# A helical minibinder for a uL11 C-terminal domain protein

The target is annotated as a large ribosomal subunit protein uL11 C-terminal domain-containing protein, and the chain used here may be one domain of it.

Target sequence: MPKPWTSHLIRDALGVKKCNGSMEAATEDLPLEKAIEVAKKKHGEGHLTGADLKAQTREVIGTCVSMRVKIDGHWANEALAIISKGDWDERFV

The site is mostly helical and mixes charged side chains with small and nonpolar ones. An 85-residue minibinder meets it with its first two helices and the loop between them.

Starting binder sequence: SVINDMLVLVRIGILDLERGDSAAPYVDALQEMRHVYREEGVPERLLDLIDEVRETHREVAALPPDDREEAIRILRRMERRLERA

This is the structural model for those sequences.
Amino acid sequence: MPKPWTSHLIRDALGVKKCNGSMEAATEDLPLEKAIEVAKKKHGEGHLTGADLKAQTREVIGTCVSMRVKIDGHWANEALAIISKGDWDERFV
Amino acid sequence: SVINDMLVLVRIGILDLERGDSAAPYVDALQEMRHVYREEGVPERLLDLIDEVRETHREVAALPPDDREEAIRILRRMERRLERA
Repeated sequence: MPKPWTSHLIRDALGVKKCNGSMEAATEDLPLEKAIEVAKKKHGEGHLTGADLKAQTREVIGTCVSMRVKIDGHWANEALAIISKGDWDERFV
Repeated sequence: SVINDMLVLVRIGILDLERGDSAAPYVDALQEMRHVYREEGVPERLLDLIDEVRETHREVAALPPDDREEAIRILRRMERRLERA
């Protein structure tokens, strides 16, 4: 079963249409809670069995690096570092 | 640049390992990066390099937690390689 591209799910969460060239070249900004929502969607039917939500969200944010998408106003690499420090741990619920 | 994006994921992998977390999430993130850059038409040699970085993350993610320092050493070797690319 093919899994959806994370980049597609990120564009959906931003509300950008998938028409030819509809993604803005400038930086988009994805709220962390939307990135978590993408992680939940990517994990299939929305359940987290056998999966760490924080780790799944890191995959989503790692994908934002090449897409030039910010998280809560931070560049994706900065957001990843904040998450690694545990500063946002309470948000992964 | 492509090289800088790969460096980001190598460096965050090192940081995560230092804090006792896994580098496994970045295996899929690198597959996504390859997809994005392939659509942008970057040279095949750069796509191959992304594959090498992805395989490096897979290798370190497969190491037991007790081998964390070796995993970090592997990623730092890739970091130095990318810095010279």

At the centre of the site is a target helix carrying Arg58, Glu59, Gly62, Thr63, Val65 and Ser66, followed by Arg68 in a loop. Binder helix 1 also reaches target Asn77, Leu80, Ala81, Ser84 and Lys85, while binder helix 2 reaches target Trp5, Thr6 and Ser7.

All structures and outcomes here are computed, with each verdict taken from a modelled interface and none from an experiment. Every trial mutates the binder and is compared with its parent, the best design so far.

## Helix 2 and the surface around target Trp5

Trial 1 changes Leu9 to Ser and Glu32 to Phe, and the result is predicted to bind far worse. In the parent, Glu32 hydrogen-bonds to the side chains and backbone of target Thr6 and Ser7 and rests against Trp5 and Thr63, while binder Leu9 only grazes target Gly62 and Val65. Phenylalanine cannot make those hydrogen bonds, and serine offers less nonpolar surface than leucine. Either could matter, but the mutant has no reliable placement on the target to inspect.

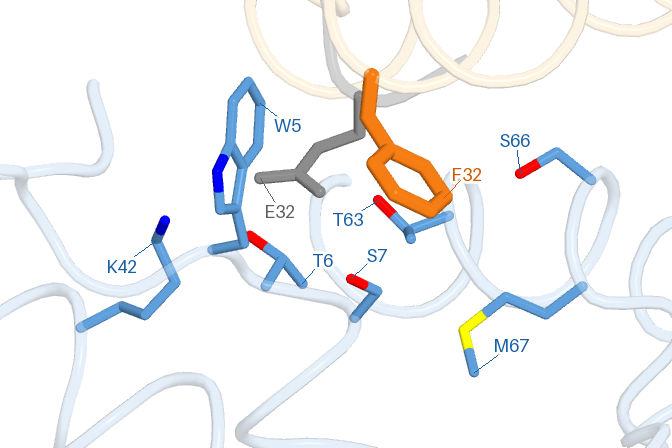
Binder Glu32 to Phe beside target Trp5, Thr6 and Ser7, with the old side chain in gray, the new one in orange and target residues in blue. Here and below, any dashes link polar atoms that lie close in one sampled model; the text goes by what most predictions agree on, which may be fewer bonds.

In trial 2, Gln31 to Tyr is predicted to be harmful. The glutamine lies against target Trp5, whereas the tyrosine finds no lasting partner, perhaps because its rigid ring fits poorly there. Packing against target Glu59, Thr63 and Ala81 also thins. A new hydrogen bond from binder Tyr26 to target Arg58 and a contact from binder Met33 to target Met67 apparently do not compensate.

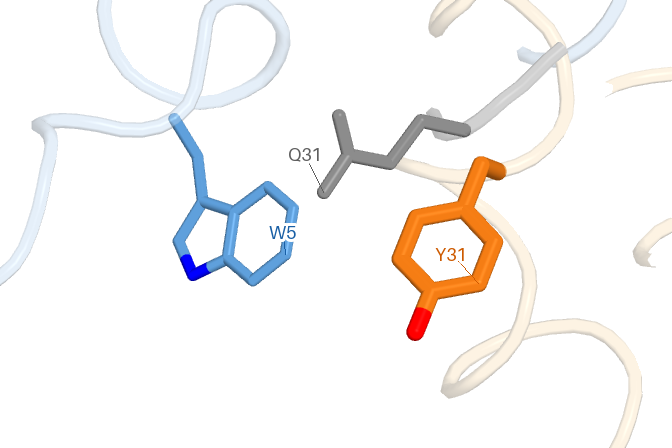
Binder Gln31 to Tyr, with target Trp5.

Trial 3 combines Val8 to Ile with Pro25 to Lys and is predicted to be very harmful. No dependable complex emerges. The parent's Val8 sits on target Val65 and Asn77, and its Pro25 fits against target Ala55, Arg58 and Glu59. A long, positive lysine might be crowded there or repelled by Arg58, although the extra bulk of isoleucine could also be responsible.

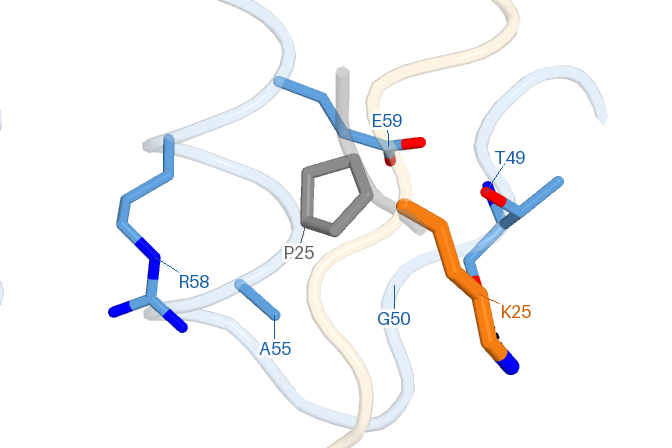
Binder Pro25 to Lys, with target Ala55, Arg58 and Glu59.

Glu32 to Arg, made alone in trial 4, gives a design predicted to bind far worse. Its position on the target becomes uncertain, and this time a single residue is responsible. Glutamate accepts hydrogen bonds, which suits the hydroxyls and backbone amides of target Thr6 and Ser7. Arginine is a larger, positively charged donor and probably cannot take its place.

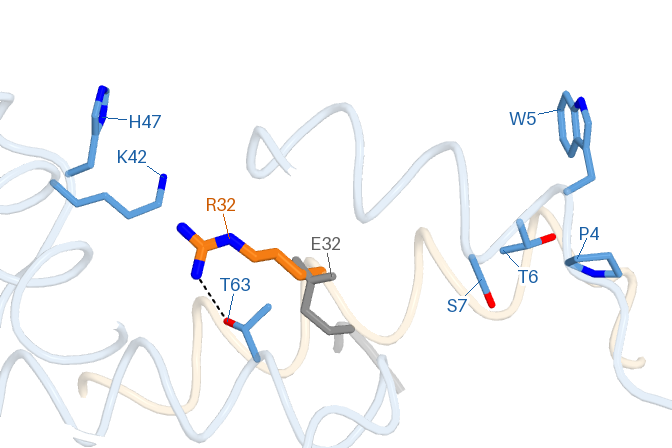
Binder Glu32 to Arg, with target Trp5, Thr6, Ser7 and Lys42.

Trial 5, Asp28 to Arg with His35 to Met, is predicted to bind worse. Asp28 forms a salt bridge with target Lys3, though it also lies near the negative Glu59. Arginine gives up that bridge and hydrogen-bonds to the backbone of target His47 without pairing with Glu59. Binder Met35 keeps the histidine's contact with target Trp5, while binder Pro25 slips off target Ala55. The lost bridge is a plausible cost, but the mutations cannot be judged separately.

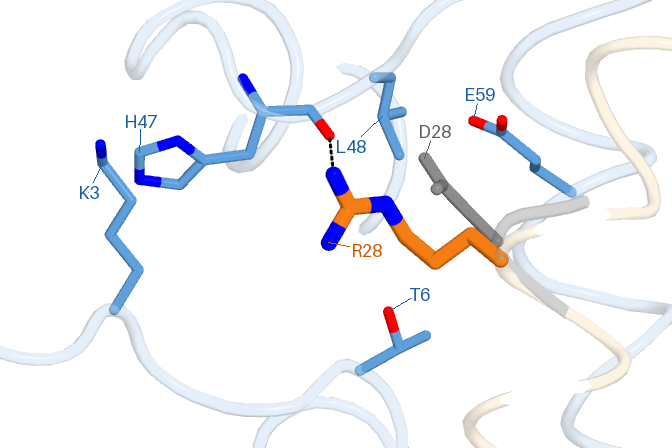
Binder Asp28 to Arg, with target Lys3, His47 and Glu59.

## Helix 1 and the edges of the site

Trial 6 changes Asp5 to Ser and Asp16 to Trp, a pair predicted to be very harmful. In the parent, Asp5 forms a salt bridge with target Arg68, and Asp16 pairs with target Arg58 while hydrogen-bonding to Ser84. The mutant cannot be placed with confidence. Removing both charges probably deprives helix 1 of its anchors, and the large indole may add crowding.

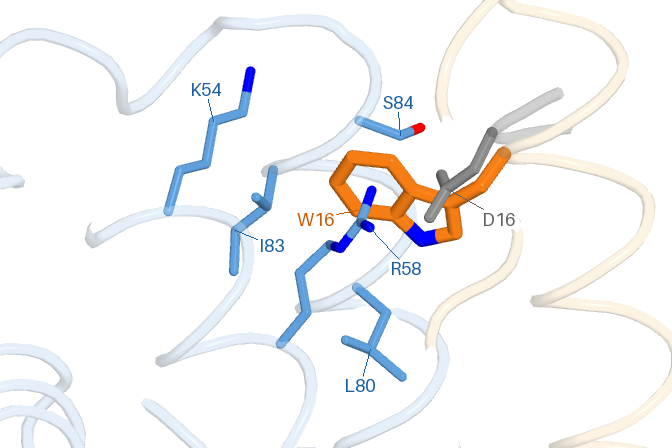
Binder Asp16 to Trp, with target Arg58, Leu80 and Ser84.

With Leu9 to Glu and Gln31 to Met, the design in trial 7 is predicted to bind far worse. There is no trustworthy arrangement from which to read new contacts. Leu9 faces target Gly62 and Val65, where a carboxylate would probably shed water without finding a countercharge. The change at binder position 31, next to target Trp5, may contribute too.

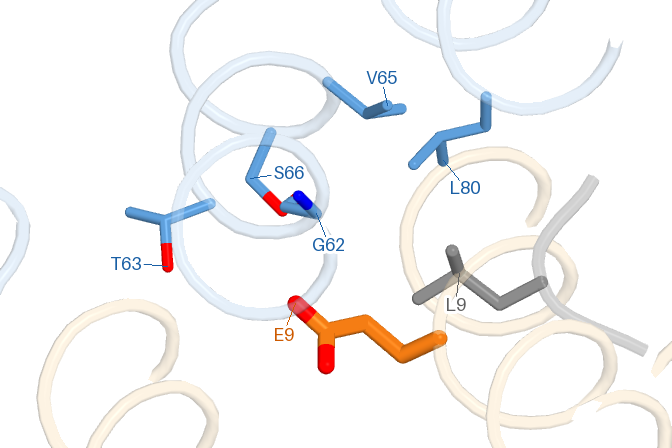
Binder Leu9 to Glu, with target Gly62, Val65 and Leu80.

Trial 8 combines Arg19 to Asn with Gln31 to Leu and is predicted to bind better. Where the arginine leans on target Ser84 and Lys85, the shorter asparagine hydrogen-bonds to the side chain and backbone of Ser84. Leucine keeps the contact with target Trp5 and offers its ring a nonpolar surface. Either change could outweigh the packing lost between binder Pro25 and target Arg58, and between binder Tyr26 and target Leu80. Both mutations enter the parent.

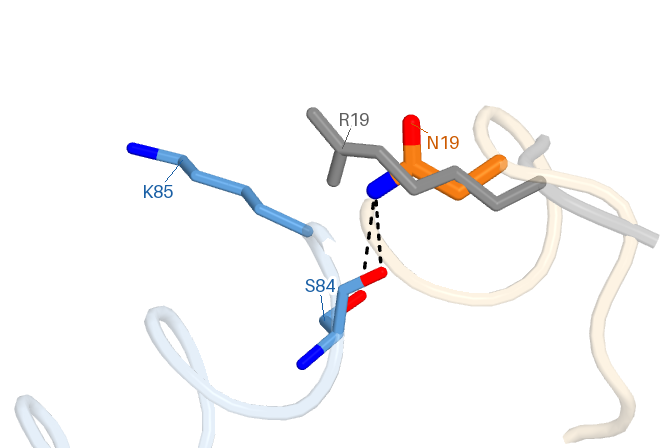
Binder Arg19 to Asn, with target Ser84 and Lys85.

## The target's central helix and its flanks

In trial 9, Asp28 to Gly and Glu32 to Ser are together predicted to be harmless, with no clear gain. Serine hydrogen-bonds to target Thr6 and touches Thr63, but loses the glutamate's contact with Trp5. Glycine removes a negative charge beside target Glu59, and binder Pro25 returns to target Arg58. These effects may roughly cancel, and the parent stays as it is.

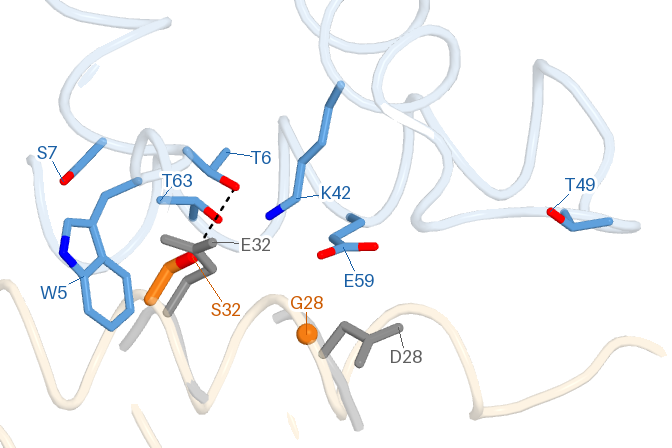
Binder Glu32 to Ser and Asp28 to Gly, with target Trp5, Thr6, Glu59 and Thr63.

Trial 10 makes Asp5 to Glu and Ile12 to Tyr, and predicted binding is far worse. The binder no longer settles convincingly on the site. Its Ile12 normally fits against target Leu80 and Ala81, where tyrosine may be too bulky. Glutamate preserves the charge facing target Arg68, but its added length could disturb the salt bridge.

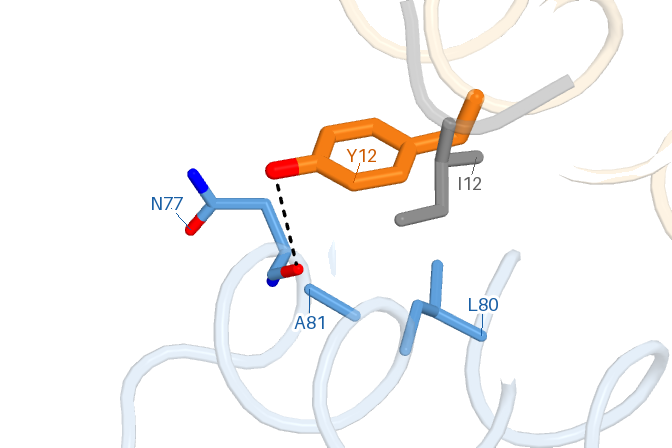
Binder Ile12 to Tyr, with target Asn77, Leu80 and Ala81.

Asp5 to Ile and Asp28 to Glu, paired in trial 11, are predicted to be harmful. Isoleucine lies against target Val65 and Ser66 but forfeits the salt bridge to Arg68, and binder Val8 loses its own contact with target Val65. Binder Glu28 presses against target Glu59, keeping like charges together. The new packing seems too little to repay these costs.

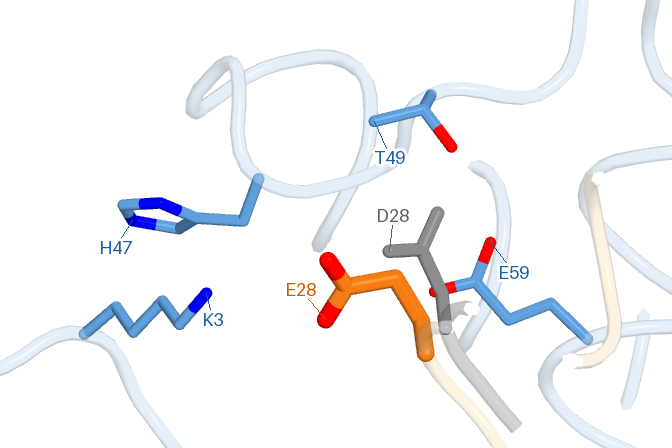
Binder Asp28 to Glu, with target Lys3, His47 and Glu59.

Trial 12 changes Ala29 to Ser and Glu32 to Leu and is predicted to bind far worse. The binder shifts on the target. Its position 29 leaves target Gly62 and makes a backbone hydrogen bond to Ser66, while its position 32 moves from target Trp5, Thr6 and Thr63 to Ser66 and Met67. Although binder Leu9 gains target Val65, helix 1 loses packing on target Ala81 and the hydrogen bond from its Asp16 to target Ser84. New local contacts can thus accompany a poorer fit overall.

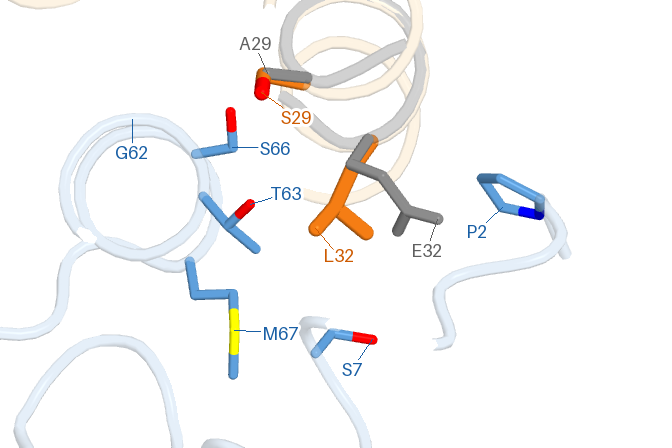
Binder Glu32 to Leu and Ala29 to Ser, with the old binder laid onto the new pose near target Gly62, Ser66 and Met67.

Trial 13 changes Leu9 to Tyr and Asp21 to Leu, a pair predicted to be helpful. Tyrosine spans a gap that leucine scarcely crosses, lying against target Gly62 and Val65 and hydrogen-bonding to the Gly62 backbone, which has no side chain to shield it. In the binder loop, Leu21 trades a salt bridge with target Arg58 for packing on Arg58 and Ser84.

Elsewhere, binder Asp28 regains its bridge to target Lys3, while binder Asp5, Tyr26 and Glu32 lose some packing. Better filling of the interface is a likely explanation, though neither mutation can take sole credit. Both are carried forward.

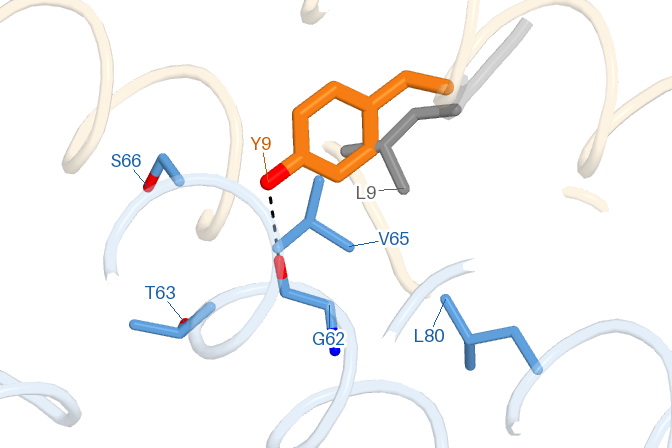
Binder Leu9 to Tyr, with target Gly62, Val65 and Leu80.

## Side chains around the central contact

With Leu15 to Ile and Met33 to Ser, trial 14 is predicted to bind better. Serine replaces the methionine's packing on target Ser66 with a hydrogen bond, a natural match between hydroxyls. Isoleucine only brushes target Ser84, where leucine covers both Ala81 and Ser84. Binder Asp5 and Pro25 recover packing, but the bridge to target Lys3 and the hydrogen bonds to target Ser7 disappear. The Ser66 bond may help, though such mixed changes leave the cause open. This design becomes the parent.

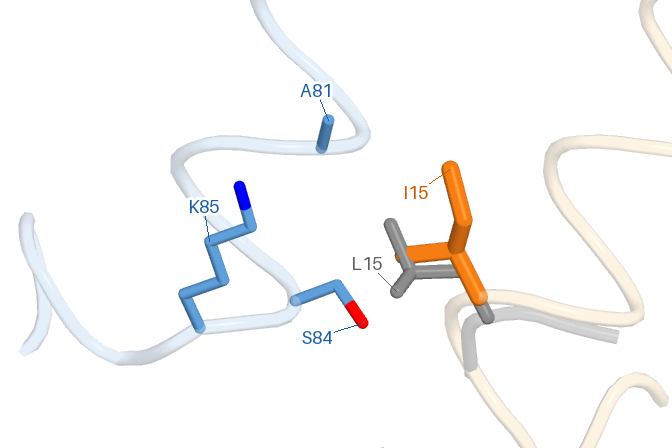
Binder Leu15 to Ile, with target Ala81, Ser84 and Lys85.

Trial 15 pairs Glu32 to Ser with Asp51 to Met and is predicted to be very harmful. In this parent, Glu32 forms a salt bridge with target Lys42, hydrogen-bonds to Thr6 and touches Trp5 and Thr63. Serine retains only the Thr63 contact. Binder position 51, on helix 3, stays clear of the target in both forms, though an indirect effect is possible. In trial 9 the same serine reaches target Thr6, in another parent and alongside binder Gly28, so its tolerance appears to depend on context.

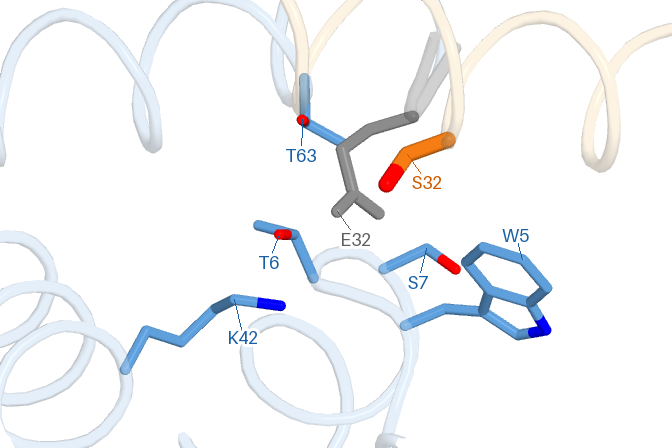
Binder Glu32 to Ser, with target Trp5, Thr6, Lys42 and Thr63.

In trial 16, Tyr26 to Ile is predicted to be helpful. Tyrosine touches target Leu80, whereas isoleucine has no persistent contact with the target. Binder Ile12 gains target Asn77, and binder Asp5 loses target Val65. These contacts do not explain the improvement. The mutation is kept.

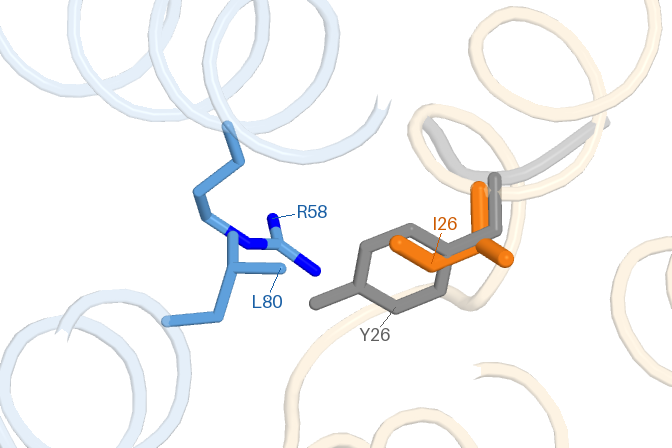
Binder Tyr26 to Ile, with target Arg58 and Leu80.

## The whole interface

The best design overall is that of trial 16, which has a confidently modelled interface and is predicted to bind far better than the start. It carries Leu9 to Tyr, Leu15 to Ile, Arg19 to Asn, Asp21 to Leu, Tyr26 to Ile, Gln31 to Leu and Met33 to Ser.

Final binder sequence: SVINDMLVYVRIGIIDLENGLSAAPIVDALLESRHVYREEGVPERLLDLIDEVRETHREVAALPPDDREEAIRILRRMERRLERA

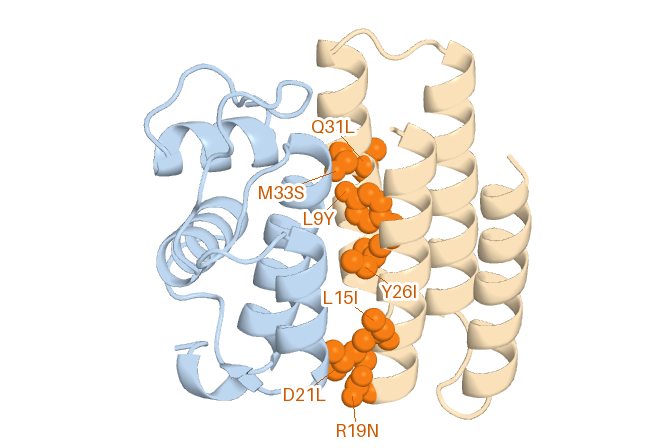
The final complex, with the target in pale blue, the binder in pale orange and side chains that differ from the start as orange spheres.

On binder helix 1, the predictions favor a largely nonpolar middle between acidic anchors. Val8, Tyr9 and Ile12 cover target Gly62, Val65, Asn77, Leu80 and Ala81, while binder Asp5 and Asp16 pair with target Arg68 and Arg58. Near target Ser84, they favor binder Asn19 and Leu21.

On helix 2, they favor compact Pro25 and Ala29 against the target's central helix, isoleucine over tyrosine at 26, and a small hydroxyl at 33 facing target Ser66. Glutamate at binder position 32 is the best-supported preference, serving target Thr6 and Lys42. Most of the others rest on paired mutations and are less certain.

The predictions argue directly against arginine at binder position 32 and tyrosine at 31. More tentatively, they disfavor large nonpolar residues at 32, serine or glutamate at 9, bulkier side chains at 12, 25 or 28, and loss of the aspartates that face the target's arginines.